Stepwise changes to a minibinder against Transgelin-3

The target was Transgelin-3 from Cnidaria: MSRPKGFGLTSELENKKRVAYDCELAKKACEWMNEVCKTATPEYCVDFAGDYSWEGTHQKLKDGKLLIAAANIVAPDKKKKIQTLNSPFKLMENIGNFLAIADGIGVSSTDLFQTASLYDGTDLKDVINGMDAFARKTIKMSVPGIPTYAGPVEADKNVREFTEEQLKAGKDVVGM

The starting binder was: MYRFRNEEDKRNALRKFYEIYERYRKSGNKEDLELLYDAMEFLERLFKANGRYDEFYEVYEEFLREVRR

Structure prediction before any mutation:
């Protein structure tokens, strides 16, 4: 612990990432992945104990098992073996295989993260964003048994797209 | 396996290997040696997926020289 605070680019970047970390997004993404696994592979579900902080998600996600288990259900044609041995590099294979499946279903490379970012805990913001992007990609896939991502709130049956004219008309009435 | 965006990503990907490698160099712990062989399998796949196999090979040769000491 001899380096001054703010010394070097790495320290400054890590602080920015921690400030930008979104616990609500982490909760949403992690809960969705548990729901994906709940029926088919409940042994990979993770009890976060309500702790969706950077440190809590790092500890619970770092072995990559929840991630790869959920990905295998979403894209069974791309299924990968889940490593269960408590060897760092075997567990990093789980993370890498999740990322490979995410890439394979079309998640943008700019939304994905590095294996080390999760395993070493150096960028959980990227991790959560990548999980969110993965979950969002599944919305259009209609995979059987996959829970809907983004929650059930959708302005209740708001399946119709509002046109510019509809929004303008409502605004004009209120403004009058 | 996912693609490196920059040299920092590569350095970060190697961090755990070198952490264990330095521990092994000091102690000769056989359990650490097994972890390092696991690392060679993982890193080979990772670097090959990034089209940077020559850089993996340099790490691999460094590791083998230490094992043969």
């Amino acid at each position: 612990m001899s380096r001054p605070k703010g010394f070097g680019l790495t320290s400054e970047l890590e602080n920015k990432k921690r400030v930008a970390y979104d616990c609500e997004l982490a909760k949403k993404a992690c809960e969705w992945m548990n729901e994906v696994c709940k029926t088919a592979t409940p042994e990979y579900c993770v009890d976060f104990a309500g702790d969706y902080s950077w440190e809590g998600t790092h500890q619970k996600l770092k072995d990559g098992k929840l991630l790869i288990a959920a990905a295998n259900i979403v894209a069974p044609d791309k299924k990968k073996k889940i490593q269960t041995l408590n060897s760092p590099f075997k567990l990093m294979e789980n993370i890498g295989n999740f990322l490979a499946i995410a890439d394979g279903i079309g998640v943008s490379s700019t939304d994905l993260f590095q294996t080390a970012s999760l395993y070493d805990g150096t960028d959980l913001k990227d991790v959560i964003n990548g999980m969110d992007a993965f979950a969002r990609k599944t919305i259009k896939m209609s995979v059987p048994g996959i829970p809907t991502y983004a929650g059930p709130v959708e302005a209740d049956k708001n399946v119709r797209e509002f046109t510019e004219e509809q929004l303008k008309a409502g605004k004009d009435v209120v403004g009058m | 396996m996912y693609r490196f965006r920059n040299e920092e990503d590569k350095r970060n990907a190697l961090r755990k290997f070198y952490e264990i490698y330095e521990r092994y160099r000091k102690s000769g712990n056989k359990e650490d040696l097994e972890l390092l062989y696991d690392a060679m399998e993982f890193l080979e796949r990772l670097f090959k997926a990034n089209g940077r196999y020559d850089e993996f090979y340099e790490v691999y040769e460094e590791f083998l020289r230490e094992v043969r000491r």

Every structure and outcome described here came from computer prediction, and none was measured in a laboratory.

The first mutant, A39→G, made the modelled interaction much stronger. In the binder's second helix, A39 had rested against target F89, whereas glycine only grazed it. Removing a methyl group may have given the bulky target ring room to settle between the binder's helices. This mutant became the reference, the design against which further changes were compared.

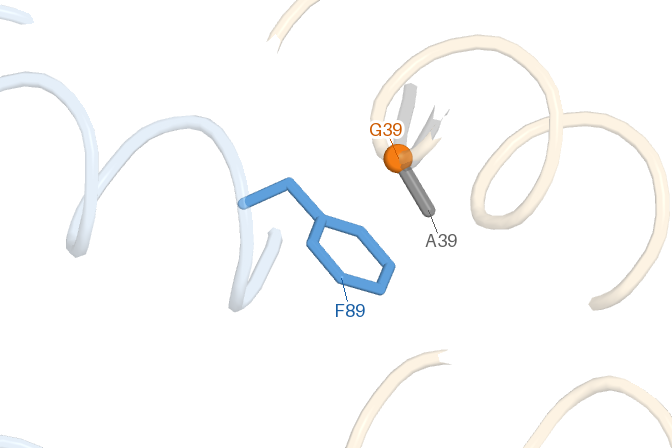
A39→G beside target F89, with the old side chain in gray, the new one in orange and target residues in blue. Dashes in these pictures mark polar contacts in a single prediction; only those that persist from model to model count as bonds in the text.

F4→Y + R5→K, in the binder's N-terminal loop, was predicted to be damaging. F4 had only brushed target Q114, and tyrosine found no lasting partner. R5 had formed a salt bridge with target D126, but lysine lay against target S109 instead, despite keeping the charge. The binder shifted, gaining a salt bridge from K16 to target D120 and losing the hydrogen bond from the R3 backbone to target Q114. Either change could have been responsible, and neither was kept.

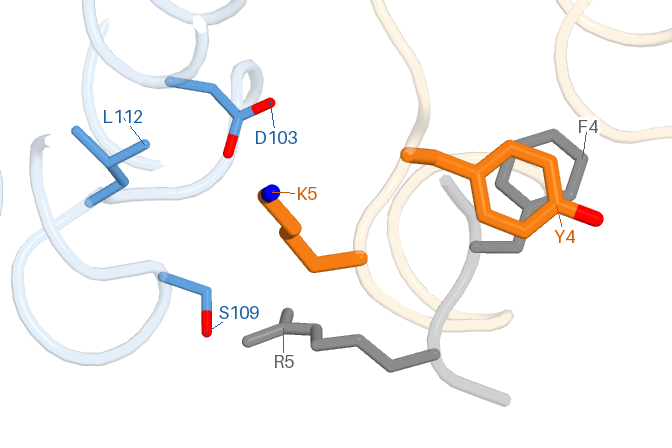
F4→Y + R5→K near target D103, S109 and L112, with the old binder laid onto the new pose.

With R3→Y + F17→W, the modelled interaction became far weaker. Loop position 3 still bonded to target Q114 through its backbone, and position 17, in the first helix, still met target F89. Tryptophan may have been too bulky there, but the unchanged contacts did not explain the result.

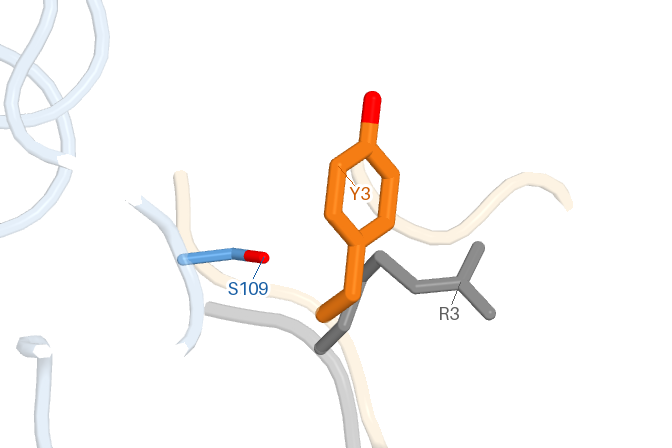
R3→Y, shown with target S109.

K16→I + F42→Y weakened the modelled interaction. In the binder's first helix, K16 had lain along target P88, F89, M92 and Y119, showing how a lysine's hydrocarbon stem can serve as a nonpolar surface. The shorter isoleucine no longer reached P88. In the second helix, tyrosine kept the phenylalanine's contacts with target F89, M92 and E93 but lost T115. The salt bridge from binder E41 to target K90 also disappeared, and the pair was dropped.

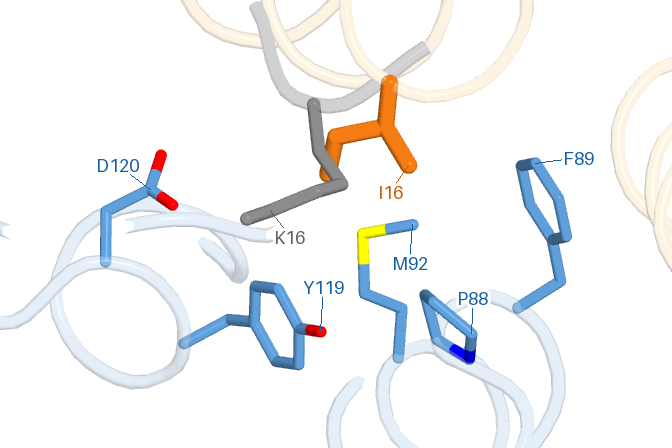
K16→I among target P88, F89, M92, Y119 and D120.

The prediction for R5→N + R15→D was severely damaging. Binder R5 and first-helix R15 had formed salt bridges with target D126 and D120, respectively, and neither replacement held a steady contact. The binder moved and its K16 paired with D120, evidently without making up the loss. Taking positive charge away from an acidic patch, and adding a negative one, was a plausible cause.

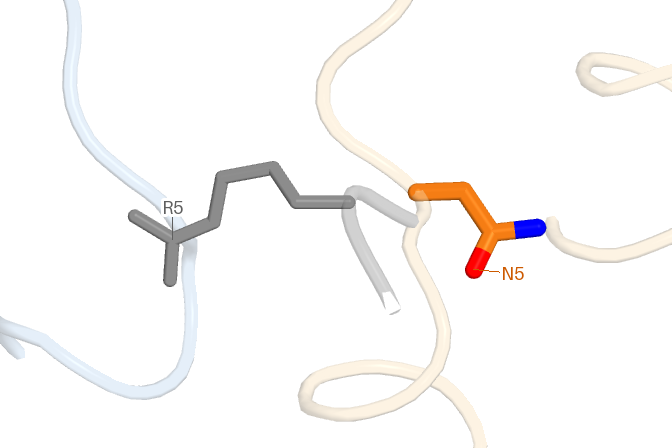
R5→N, with the old binder laid onto the new pose and no target residue near enough to draw.

M1→Y + F42→R also made the modelled interaction much weaker, to the point that the binder could not be placed reliably. Binder M1 had only skimmed target G96 and A100, while F42 had covered target F89, M92, E93 and T115. Putting a charge on that largely nonpolar surface seemed the likelier problem, though the changes were not tested apart.

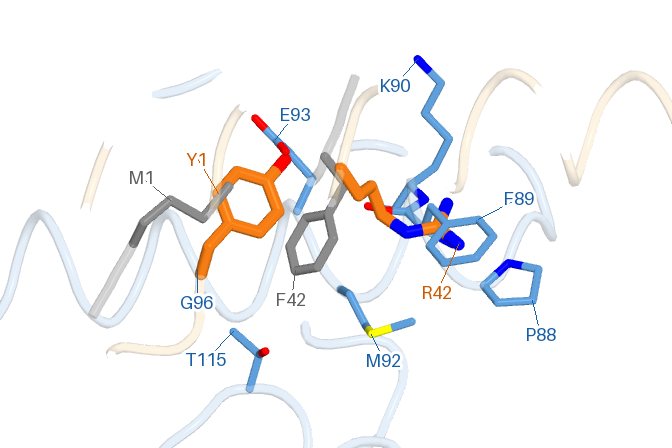
M1→Y + F42→R laid onto the reference pose, with target P88, F89, K90, M92, E93, G96 and T115.

A13→F + L35→D was predicted to be advantageous. In the first helix, A13 had scarcely reached target A116, whereas phenylalanine pressed against target T115. In the second, L35 had rested on target S87 and P88, and aspartate kept the P88 contact while hydrogen-bonding to S87. The ring probably filled spare space, and the carboxylate suited a serine hydroxyl, but their shares of the gain were unknown.

The binder also shifted, bringing its R5 against target Q114, N12 against A116 and K16 into a salt bridge with D120. It gave up several contacts, including the bridge from E41 to target K90. Both changes joined G39 in the new reference.

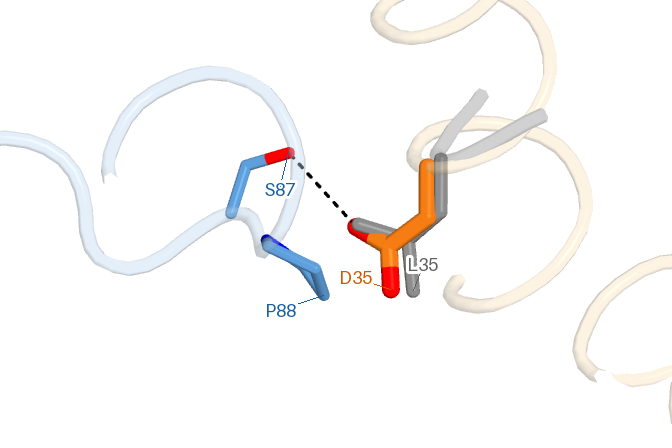
L35→D next to target S87 and P88.

For I20→L + L43→I, the modelled interaction was far weaker. Binder position 20, in the first helix, still touched target P88 and F89, and position 43, in the second, still touched F89. The contacts offered no explanation, although these isomers branch at different atoms and a close fit around the target ring might distinguish them.

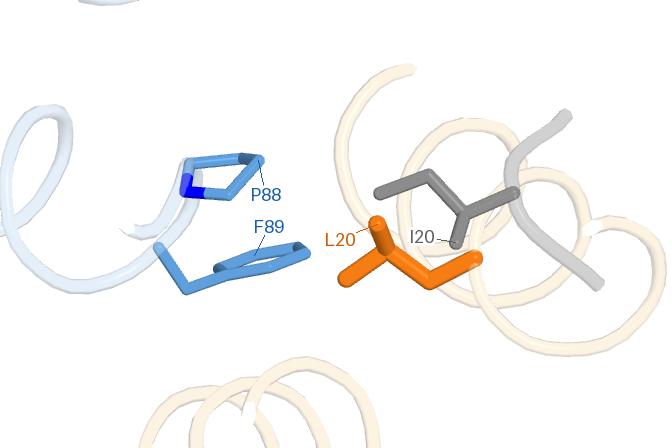
I20→L beside target P88 and F89.

On its own, R5→M was predicted to be highly damaging. In this reference, the loop arginine hydrogen-bonded to the backbone of target S109 and L112 and lay against L112 and Q114. Methionine made no stable contact, and binder L43 also lost touch with target F89. Methionine is long and flexible but cannot donate side-chain hydrogen bonds, which suggested that arginine's guanidinium group anchored the loop. The earlier lysine and asparagine mutants fitted that reading.

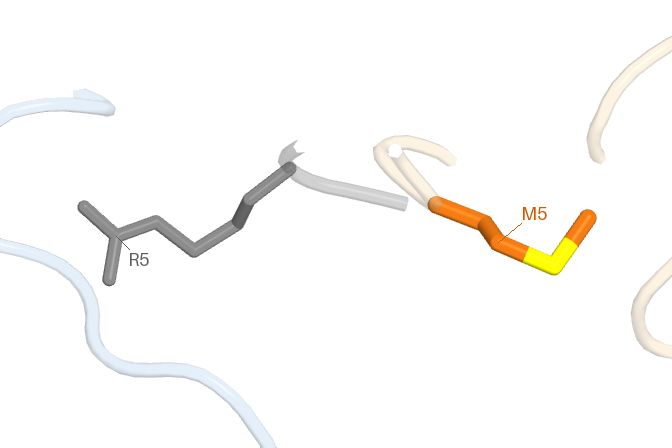
R5→M, with the old binder laid onto the new pose and no target residue within drawing range.

N6→M + K16→R sharply weakened the modelled interaction. Binder N6, in the loop, had hydrogen-bonded to target Q114, which methionine merely touched. Arginine at 16 kept the lysine's contacts with target F89 and Y119 and its salt bridge to D120, and added M92. Binder R5 and L43 lost their contacts with target Q114 and F89, respectively. The missing amide bond was the more visible defect, though arginine's bulk could also have contributed.

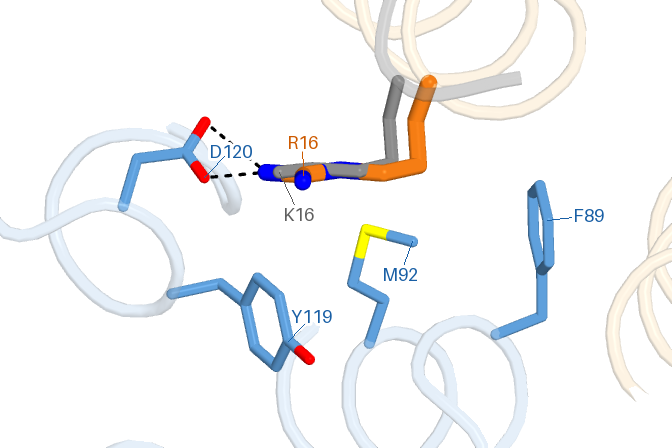
K16→R with target F89, M92, Y119 and D120.

The single change D9→Q was predicted to do major damage. Both side chains, early in the binder's first helix, lay against target Q114, and the only contact lost was between binder L43 and target F89. Aspartate's short reach or its charge may have helped organize the nearby loop, but the contacts left the size of the effect unexplained.

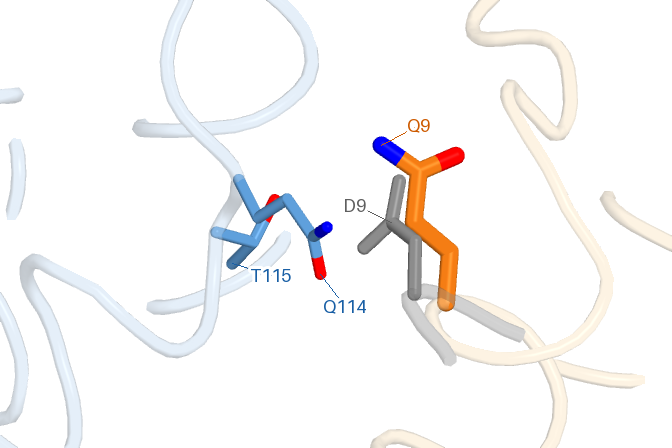
D9→Q near target Q114 and T115.

F42→Y + L43→M strengthened the modelled interaction. In the binder's second helix, F42 had touched target F89 and E93, while tyrosine touched only E93. Methionine took over the leucine's contact with F89. Its flexible, unbranched chain may have fitted the ring better than leucine or isoleucine, and the more polar tyrosine may have suited the glutamate. Y42 had also appeared in a weaker mutant, alongside I16, so it could not be credited alone. Both changes were carried into the reference.

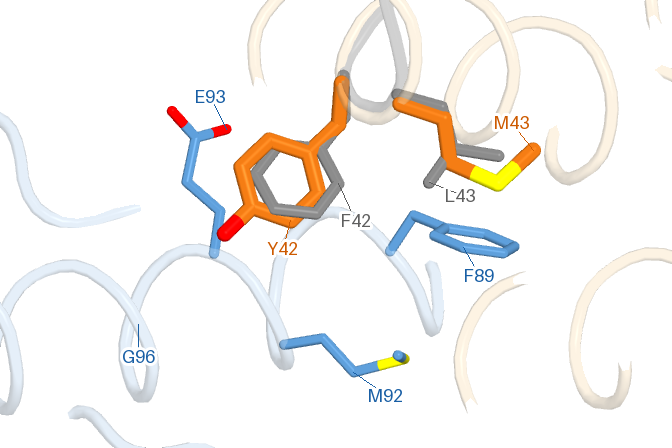
F42→Y + L43→M with target F89, M92, E93 and G96.

N6→Q + F13→V left the modelled interaction much weaker. The longer amide at binder position 6 lost the hydrogen bond to target Q114. F13 had rested on target M92 and T115, whereas valine only brushed F89 and M92, probably leaving a gap. The hydrogen bond from binder Y2 to the backbone of target T115 was also lost.

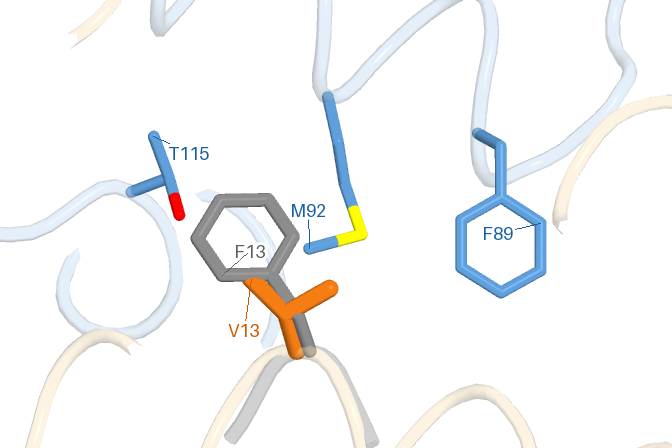
F13→V near target F89, M92 and T115.

F13→W + I20→M was likewise predicted to be very damaging. Tryptophan at binder position 13 kept target M92 and T115, reached F89 and added a hydrogen bond to T115, while methionine kept the isoleucine's contacts with target P88 and F89. However, binder Y2 again lost its bond to the T115 backbone. The larger ring may have crowded the site, or position 20 may have needed isoleucine's shape. Extra contacts did not guarantee a better prediction.

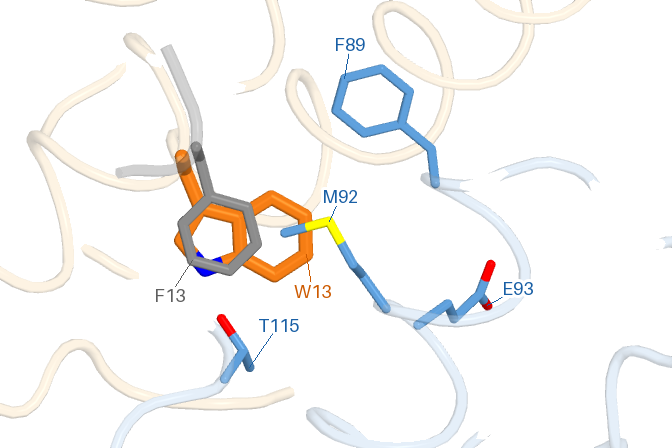
F13→W among target F89, M92, E93 and T115.

E8→I was predicted to be tolerated, leaving the modelled interaction about the same. Both side chains at this first-helix position only grazed target Q114, so it probably lay at the interface's margin. Binder N12 lost its hydrogen bond to Q114 without an evident cost. The reference kept E8.

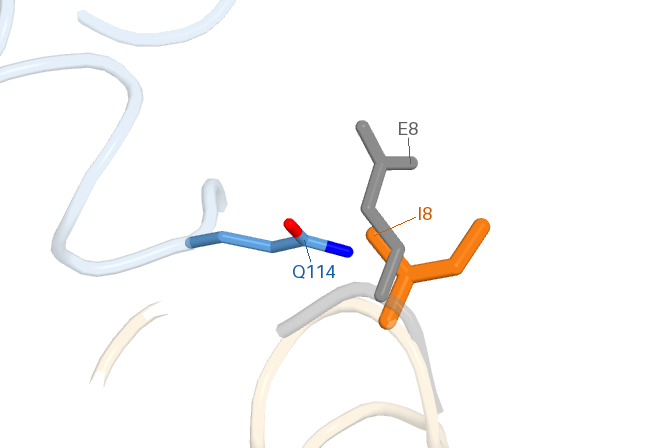
E8→I beside target Q114.

With R45→Y, the modelled interaction weakened greatly. The arginine in the binder's second helix had formed a salt bridge with target E93, and tyrosine found no steady partner. Binder N6 and N12 also lost their hydrogen bonds to target Q114. Because binder E41 sat close to E93, the arginine may have both attracted the target and offset repulsion between the two acids.

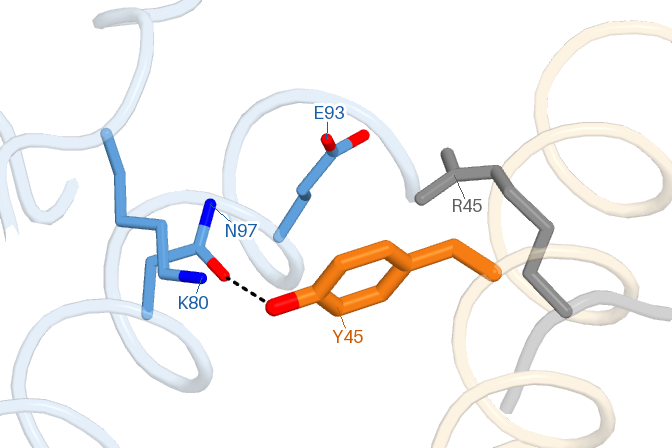
R45→Y with target K80, E93 and N97.

N12→Y + Y42→H was predicted to be damaging. In the first helix, N12 had bonded to target Q114 and touched A116. Tyrosine spread over target M92, T115, A116 and D120 and bonded to D120 instead. Histidine at 42 kept target E93 and added F89. Meanwhile, binder Y2 and N6 lost their hydrogen bonds to target T115 and Q114, so the new contacts may have come at the loop's expense. Neither change was kept.

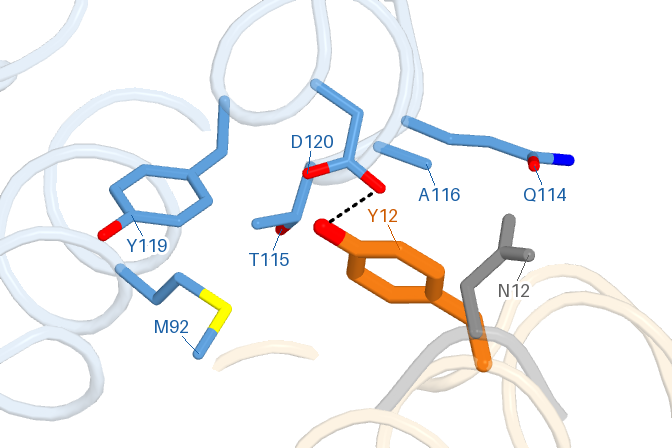
N12→Y among target M92, Q114, T115, A116, Y119 and D120.

The best design overall carried A13→F + L35→D + A39→G + F42→Y + L43→M. Its interface was confidently modelled, and its predicted interaction was far stronger than that of the starting binder.

Its sequence was: MYRFRNEEDKRNFLRKFYEIYERYRKSGNKEDLEDLYDGMEYMERLFKANGRYDEFYEVYEEFLREVRR

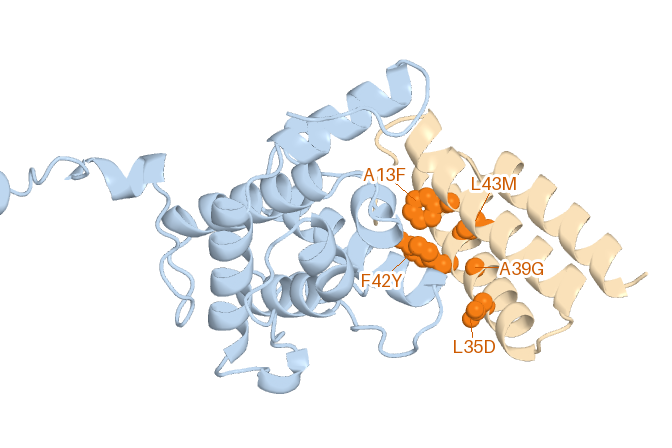
The final complex, with the target in pale blue, the binder in pale orange and side chains that differ from the start as orange spheres.

The predictions favored a close nonpolar fit around target F89, supplied by binder F17, I20, M43 and the stem of K16, with glycine at 39 apparently leaving room. Over target M92 and T115, they favored phenylalanine at binder position 13, though its alternatives were only tried in paired changes. Around this core they favored well-matched polar groups: binder R5 at the backbone of target L112, N6 and D9 at Q114, Y2 at the T115 backbone, K16 at D120, D35 and D38 at S87, and R45, with Y42 alongside, at E93.

The clearest things to avoid, according to single changes, were removing the arginines at binder positions 5 and 45, replacing D9 with glutamine and keeping alanine at 39. Paired changes also argued, less firmly, against arginine at 42, tryptophan at 13 or 17, and replacing N6, K16 or I20, even with similar side chains.